# Minibinder design against molybdopterin synthase

The target was the bacterial molybdopterin synthase catalytic subunit.

Target sequence: MFSAIVRERIDPAHVLTLIGADQDGASLLFLGVVRDHNDGRSVGGMRYDTYEEMAAEVLSEIVDEAARSAGTDRIATIHRTGELEVGEVSVAIAVSSPHRAQAYDASRYIIEEIKKRLPVWKKERYSDGAEEWVEGRTPRAPDVAHQAPGAPDVAPKADGS

Starting binder: HNYVNGLSPEEVKERVAESVERILEELGIEYELLIKYDPKRGYIFIFVEIPSEENAEEVKKILEKRIKEEFSEFNKIKFLIINEGD

All structures and effects on binding described here were predicted by a model, not measured in a laboratory.

## The first strand and its neighbors

In trial 1, the binder substitution I35V was computed to be unfavorable. The isoleucine had only grazed target W121, and valine kept no steady contact. Binder K36 also lost its hydrogen bond to the target K115 backbone, so the cost may have been indirect.

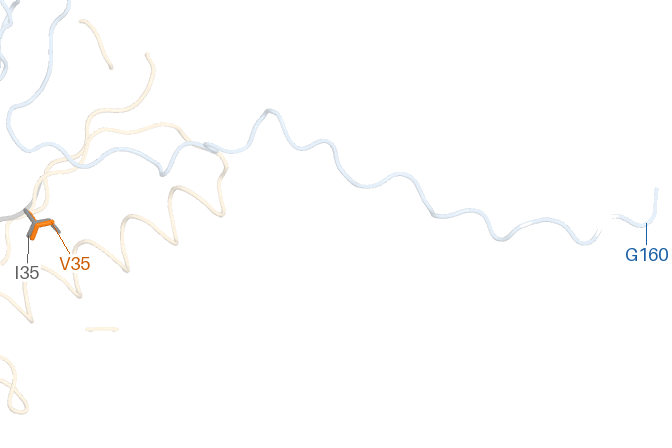
I35V with target G160, showing the old side chain in gray, the new in orange and the target in blue. In every panel, a dashed line is a polar contact in that particular model; some don't hold up in repeat predictions, and the text doesn't count them.

With L33H+E49N+K78L in trial 2, the modelled interface deteriorated sharply. Histidine preserved the backbone pairing with target R137, and leucine at 78 reached target M54 as well as Y51. Asparagine, however, gave up the salt bridge to target K123 and the hydrogen bond to W133, a plausible but unisolated cause.

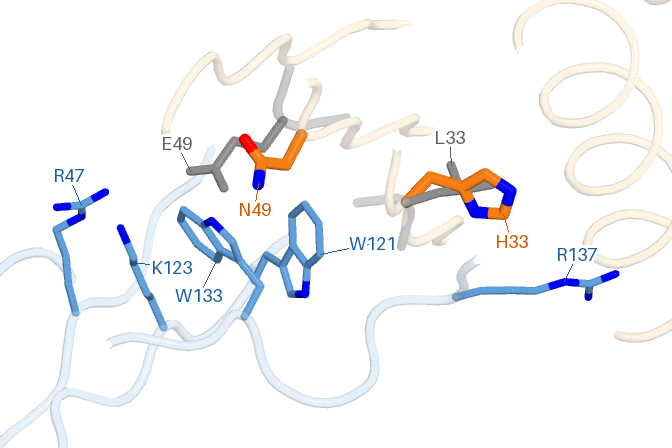
L33H and E49N with target K123, W133 and R137.

Trial 3, L34E, was predicted to be severely damaging. The leucine had rested against target W121, W133 and G136, and with glutamate the model could not place the binder reliably. Burying a charge between tryptophans was probably too costly.

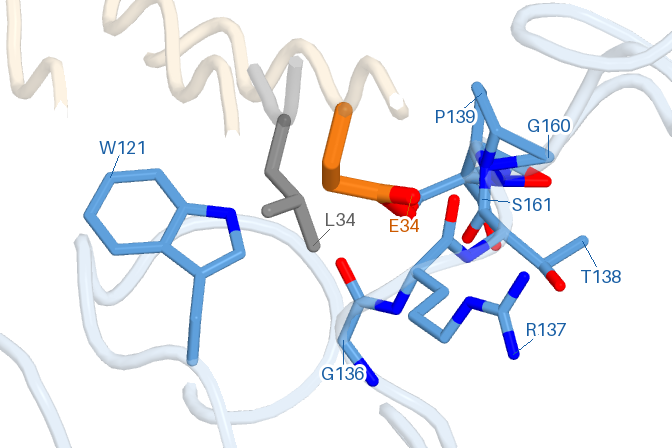
L34E with target W121, G136 and R137.

L34V+D38A+E49V made the trial 4 design far less likely to bind, by the model. It shortened the side chain at 34 and removed the acids that had paired with target R117 and K123. No dependable complex emerged, and the losses could not be separated.

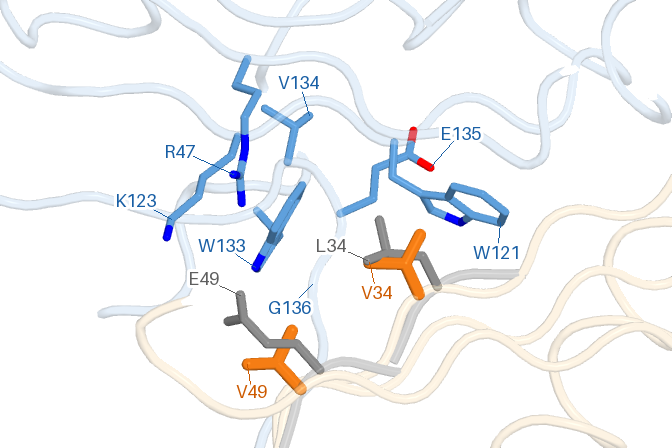
L34V and E49V with target W121, K123 and W133.

Trial 5, E10I+E21D+K36E, was computed to be highly unfavorable, leaving the binder's placement uncertain. Binder E10 had made no steady contact, E21 had paired with target R137, and K36 had hydrogen-bonded to the target backbone at K115, L118 and V120. A carboxylate cannot donate to backbone carbonyls, which made K36E the leading suspect.

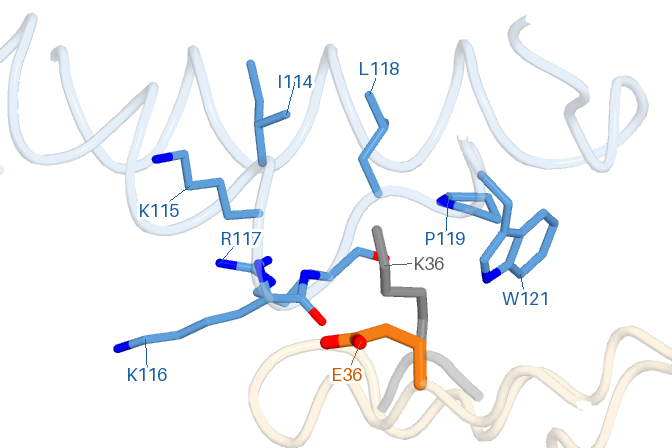
K36E, laid onto the earlier design's pose, with target K115, L118 and W121.

## The loop between the first and second strands

The modelled interface deteriorated with K13Q+E21D+R41W in trial 6. Position 13 stayed out of contact, and aspartate at 21 retained the salt bridge to target R137. Tryptophan still lay against target E61 but lost arginine's salt bridges to E61 and E65, perhaps a poor exchange on an acidic surface.

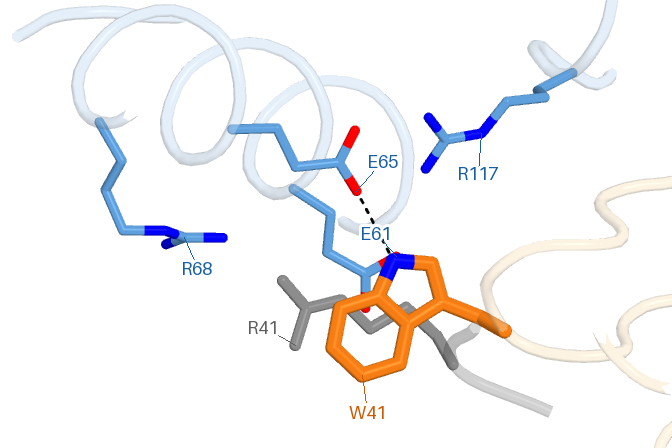
R41W with target E61, E65, R68 and R117.

In trial 7, R41Q was predicted to be advantageous and replaced the starting binder as the best design so far. Arginine had paired with target E61 and E65 but also sat near the like charges of target R68 and R117. Glutamine hydrogen-bonded to E61, and binder Y43 gained a hydrogen bond to target E57. Glutamine probably relieved repulsion while keeping a polar contact that tryptophan had not made.

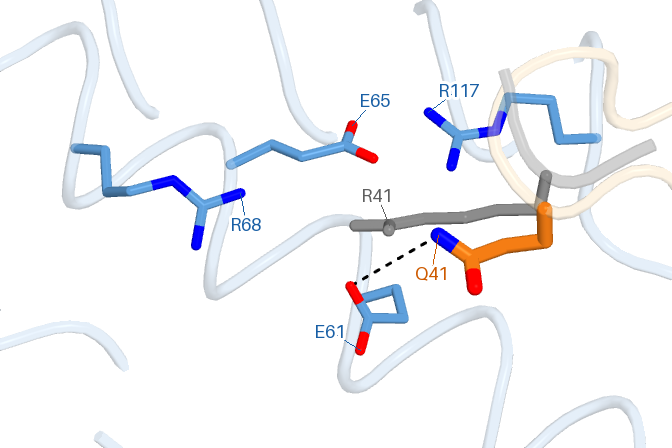
R41Q with target E61, E65, R68 and R117.

## The sheet over the target's tryptophans and its flanks

Trial 8, L34N+D38T+F47L, was computed to be strongly unfavorable. Asparagine stayed against target W121 but lost W133 and G136, while threonine touched target V58 and R117 without aspartate's salt bridge. Leucine at 47 still met both tryptophans, though without an aromatic ring. Any of these changes could have contributed.

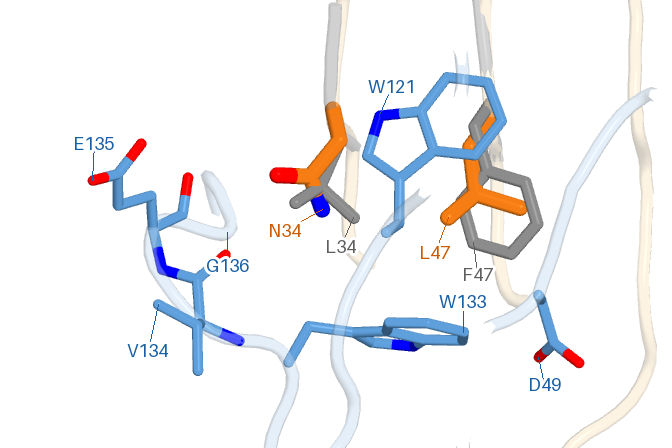
L34N and F47L with target W121, W133 and G136.

E32V+L33I, in trial 9, was predicted to be tolerated, bringing no clear change, and was not kept. Valine remained against target W133 and traded T138 for G136. Isoleucine lost leucine's packing with target R137 but preserved the backbone hydrogen bond, which does not directly involve the side chain.

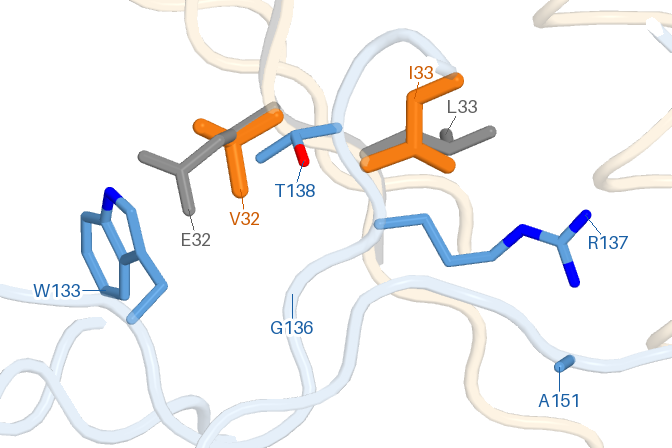
E32V and L33I with target W133, G136, R137 and T138.

With E32V+K40I in trial 10, the modelled interface improved, and both substitutions joined R41Q in the best design so far. Valine again met target W133 and G136. Isoleucine, like the lysine before it, lay against target E65 and R117, and binder Q41 gained a hydrogen bond to E65. Removing another positive charge near R117 may have helped, although neither substitution was tested alone.

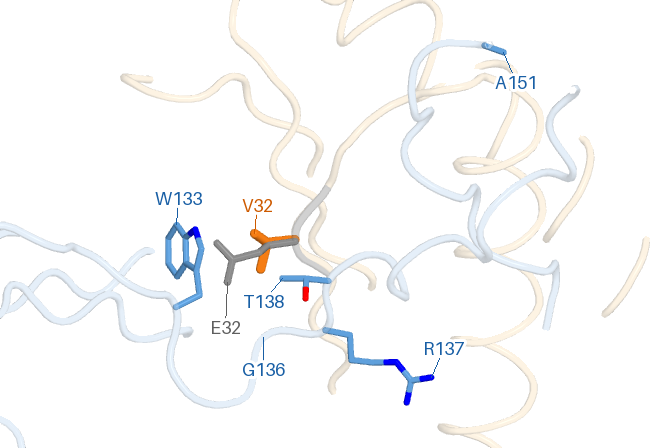
E32V with target W133, G136 and T138.

Trial 11, E14Q+E49Y, left the design less likely to bind, by the model. On the binder's first helix, glutamine reduced a salt bridge with target R137 to a hydrogen bond. Tyrosine still touched target W133 but lost the hydrogen bond to it and the salt bridge to target K123. Lost charge pairing at either site could explain the result.

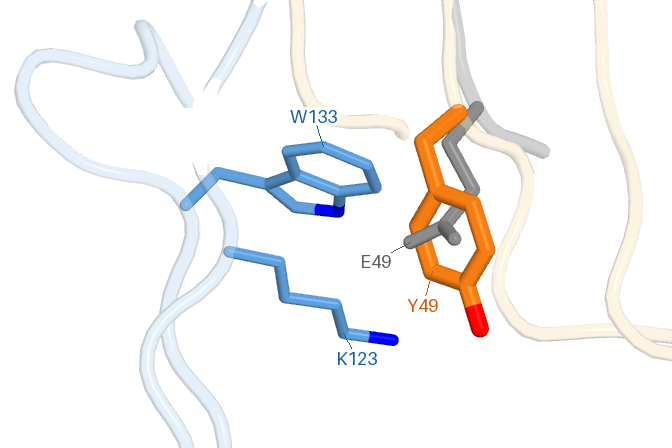
E49Y with target K123 and W133.

In trial 12, L33M+I35L+F47I was predicted to be very damaging. Methionine kept the contacts with target R137, and position 35 remained at the fringe of target W121. The clearest loss was at 47, where isoleucine reached W121 but no longer W133, suggesting that phenylalanine spanned the pair better.

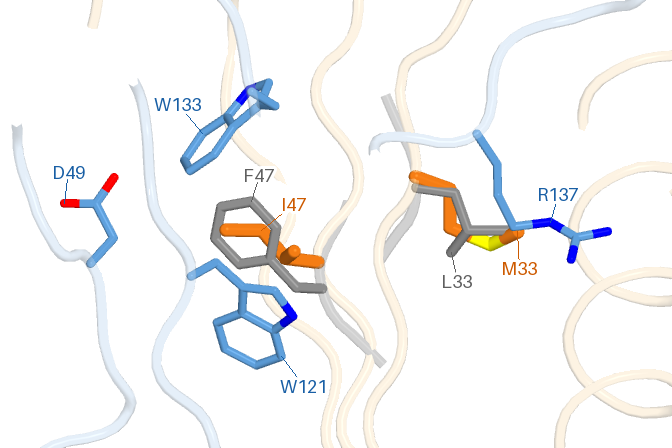
L33M and F47I with target W121, W133 and R137.

## The first strand, from target R117 to G136

The modelled interface deteriorated greatly with V32E+L34I+K36Q in trial 13. Position 32 reverted to glutamate and its contact with target T138, while isoleucine at 34 lost target W133 and G136. Glutamine hydrogen-bonded to target W121 and the L118 backbone but lacked lysine's bond to the K115 backbone. Both leucine's shape and lysine's charge may have mattered.

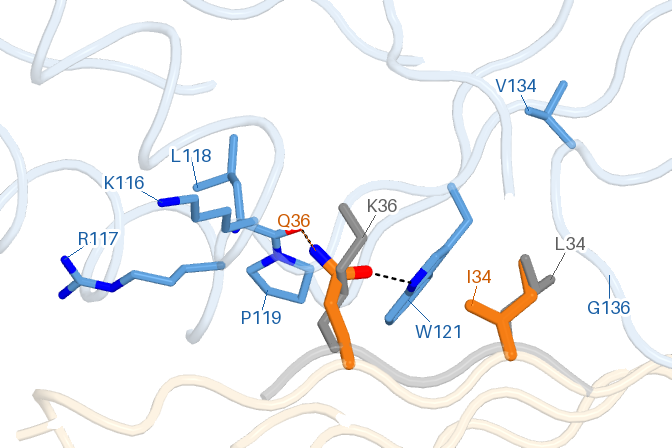
K36Q and L34I with target L118, W121 and G136.

Trial 14, D38Q, was computed to be highly unfavorable. Glutamine touched target V58 and hydrogen-bonded to both the side chain and backbone of target R117, but the salt bridge was gone. Binder I40 also lost its packing with target E65 and R117, as did Q41 with E61. The charge pair apparently helped seat this loop in a way neutral hydrogen bonds could not.

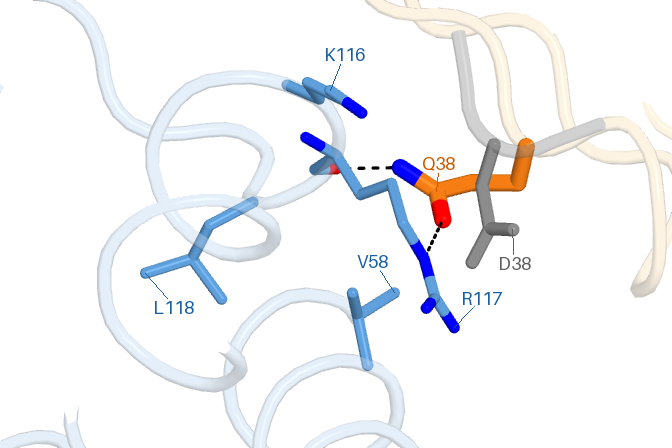
D38Q with target V58 and R117.

E25F+L34A was predicted to be damaging in trial 15. Binder E25 had only brushed target P139 and R140, and phenylalanine found no steady partner. Alanine kept target W121 but fell short of W133 and G136, probably leaving leucine's space underfilled.

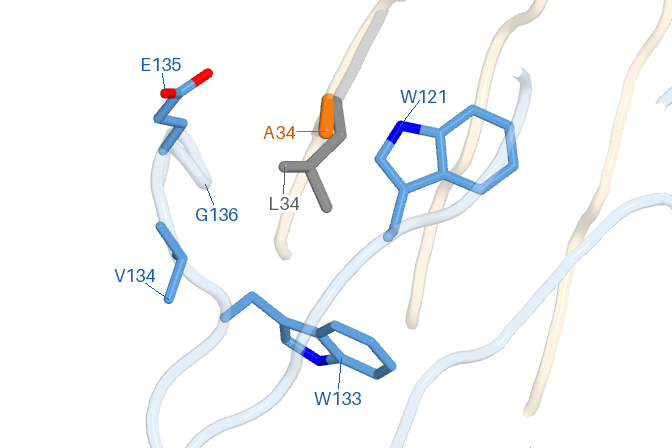
L34A with target W121, W133 and G136.

After V32E+L34N+Q41G in trial 16, the design was much less likely to bind, by the model. Glutamate added contact with target T138, while glycine lost the hydrogen bond to target E65 and most contact with E61. Asparagine hydrogen-bonded to target W121 and the V134 and E135 backbone but lost packing with W133 and G136. The new polar contacts evidently did not offset the combined losses.

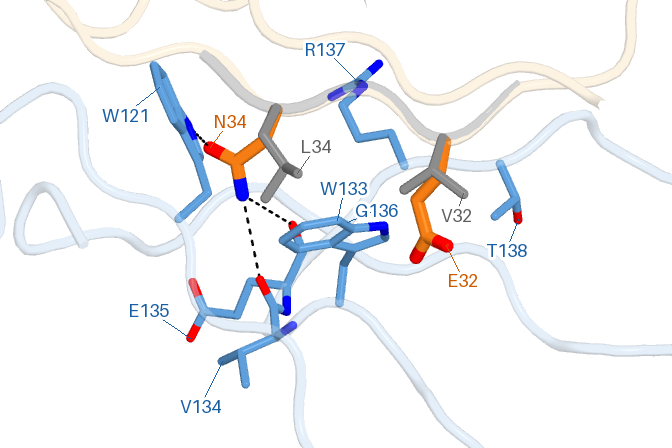
L34N and V32E with target W121, W133, V134 and E135.

## The target's M54 helix and the interface rim

Trial 17, Y31F+F45G, was computed to be unfavorable. Phenylalanine at 31 retained tyrosine's contacts with target T138 and P139. Glycine removed a ring that had covered target M54, V58, P119 and W121, leaving only faint contact with M54 and W121. That lost hydrophobic cover was the likelier cause.

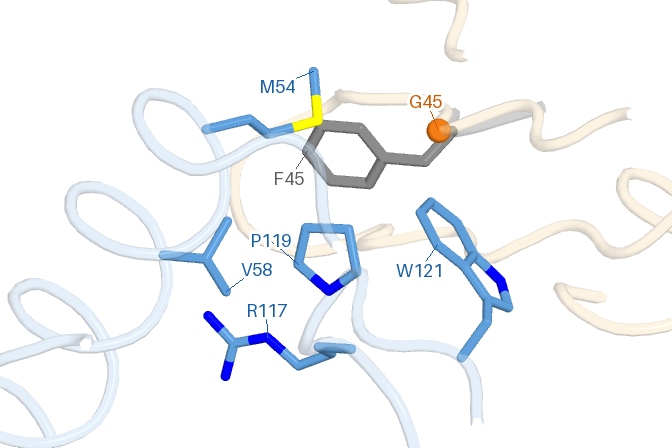
F45G with target M54, V58, P119 and W121.

In trial 18, L33I+P39D+N75K was predicted to be advantageous and was kept. Isoleucine retained only the backbone hydrogen bond to target R137, position 39 still just skimmed target R117, and position 75 made no steady contact. Binder H1 gained a hydrogen bond to target E113, and binder K36 and F45 added packing with target P119 and Y51, respectively, while hydrogen bonds to target K115 and E65 disappeared. An acid near R117 may have helped, but the contacts did not settle the cause.

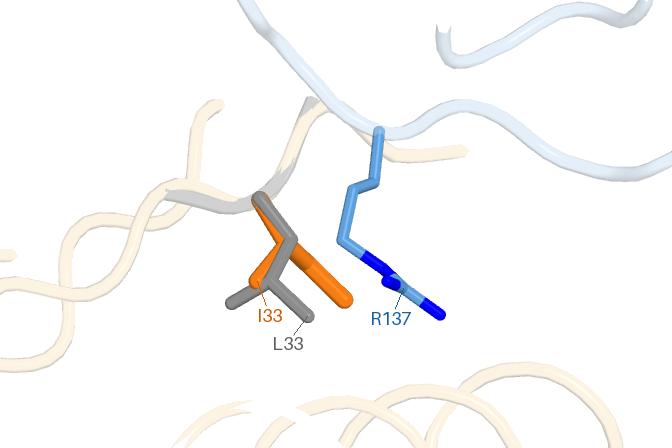
L33I with target R137.

## The whole interface

The overall best design carried E32V+L33I+P39D+K40I+R41Q+N75K and was, by the model, far more likely to bind than the starting binder.

Final binder: HNYVNGLSPEEVKERVAESVERILEELGIEYVILIKYDDIQGYIFIFVEIPSEENAEEVKKILEKRIKEEFSEFKKIKFLIINEGD

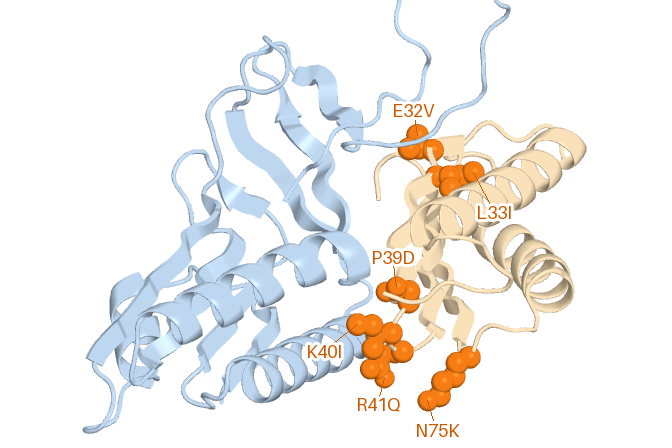
The final complex, with the target pale blue, the binder pale orange and side chains that differ from the start as orange spheres.

The predictions favored a hydrophobic sheet face, with binder L34 and F47 against target W121 and W133, V32 alongside, and F45 covering target M54, V58 and P119. Every variant that replaced L34 with a charged, polar, smaller or beta-branched residue fared worse, although only glutamate was tested alone. Position 33 kept its backbone pairing with target R137 through every side chain tried, whereas shortening I35 was disfavored despite its marginal contact.

Around that core, the predictions favored lysine at binder position 36 for the target backbone near L118, and aspartate at 38 for target R117. Combined substitutions also supported glutamates at 49 and 14, facing target K123 and R137. In the loop near target E61 and E65, they preferred uncharged residues, with glutamine at 41 and, less certainly, isoleucine at 40. They argued against trimming the aromatic core, burying a charge at 34, or trading the D38 salt bridge for neutral hydrogen bonds.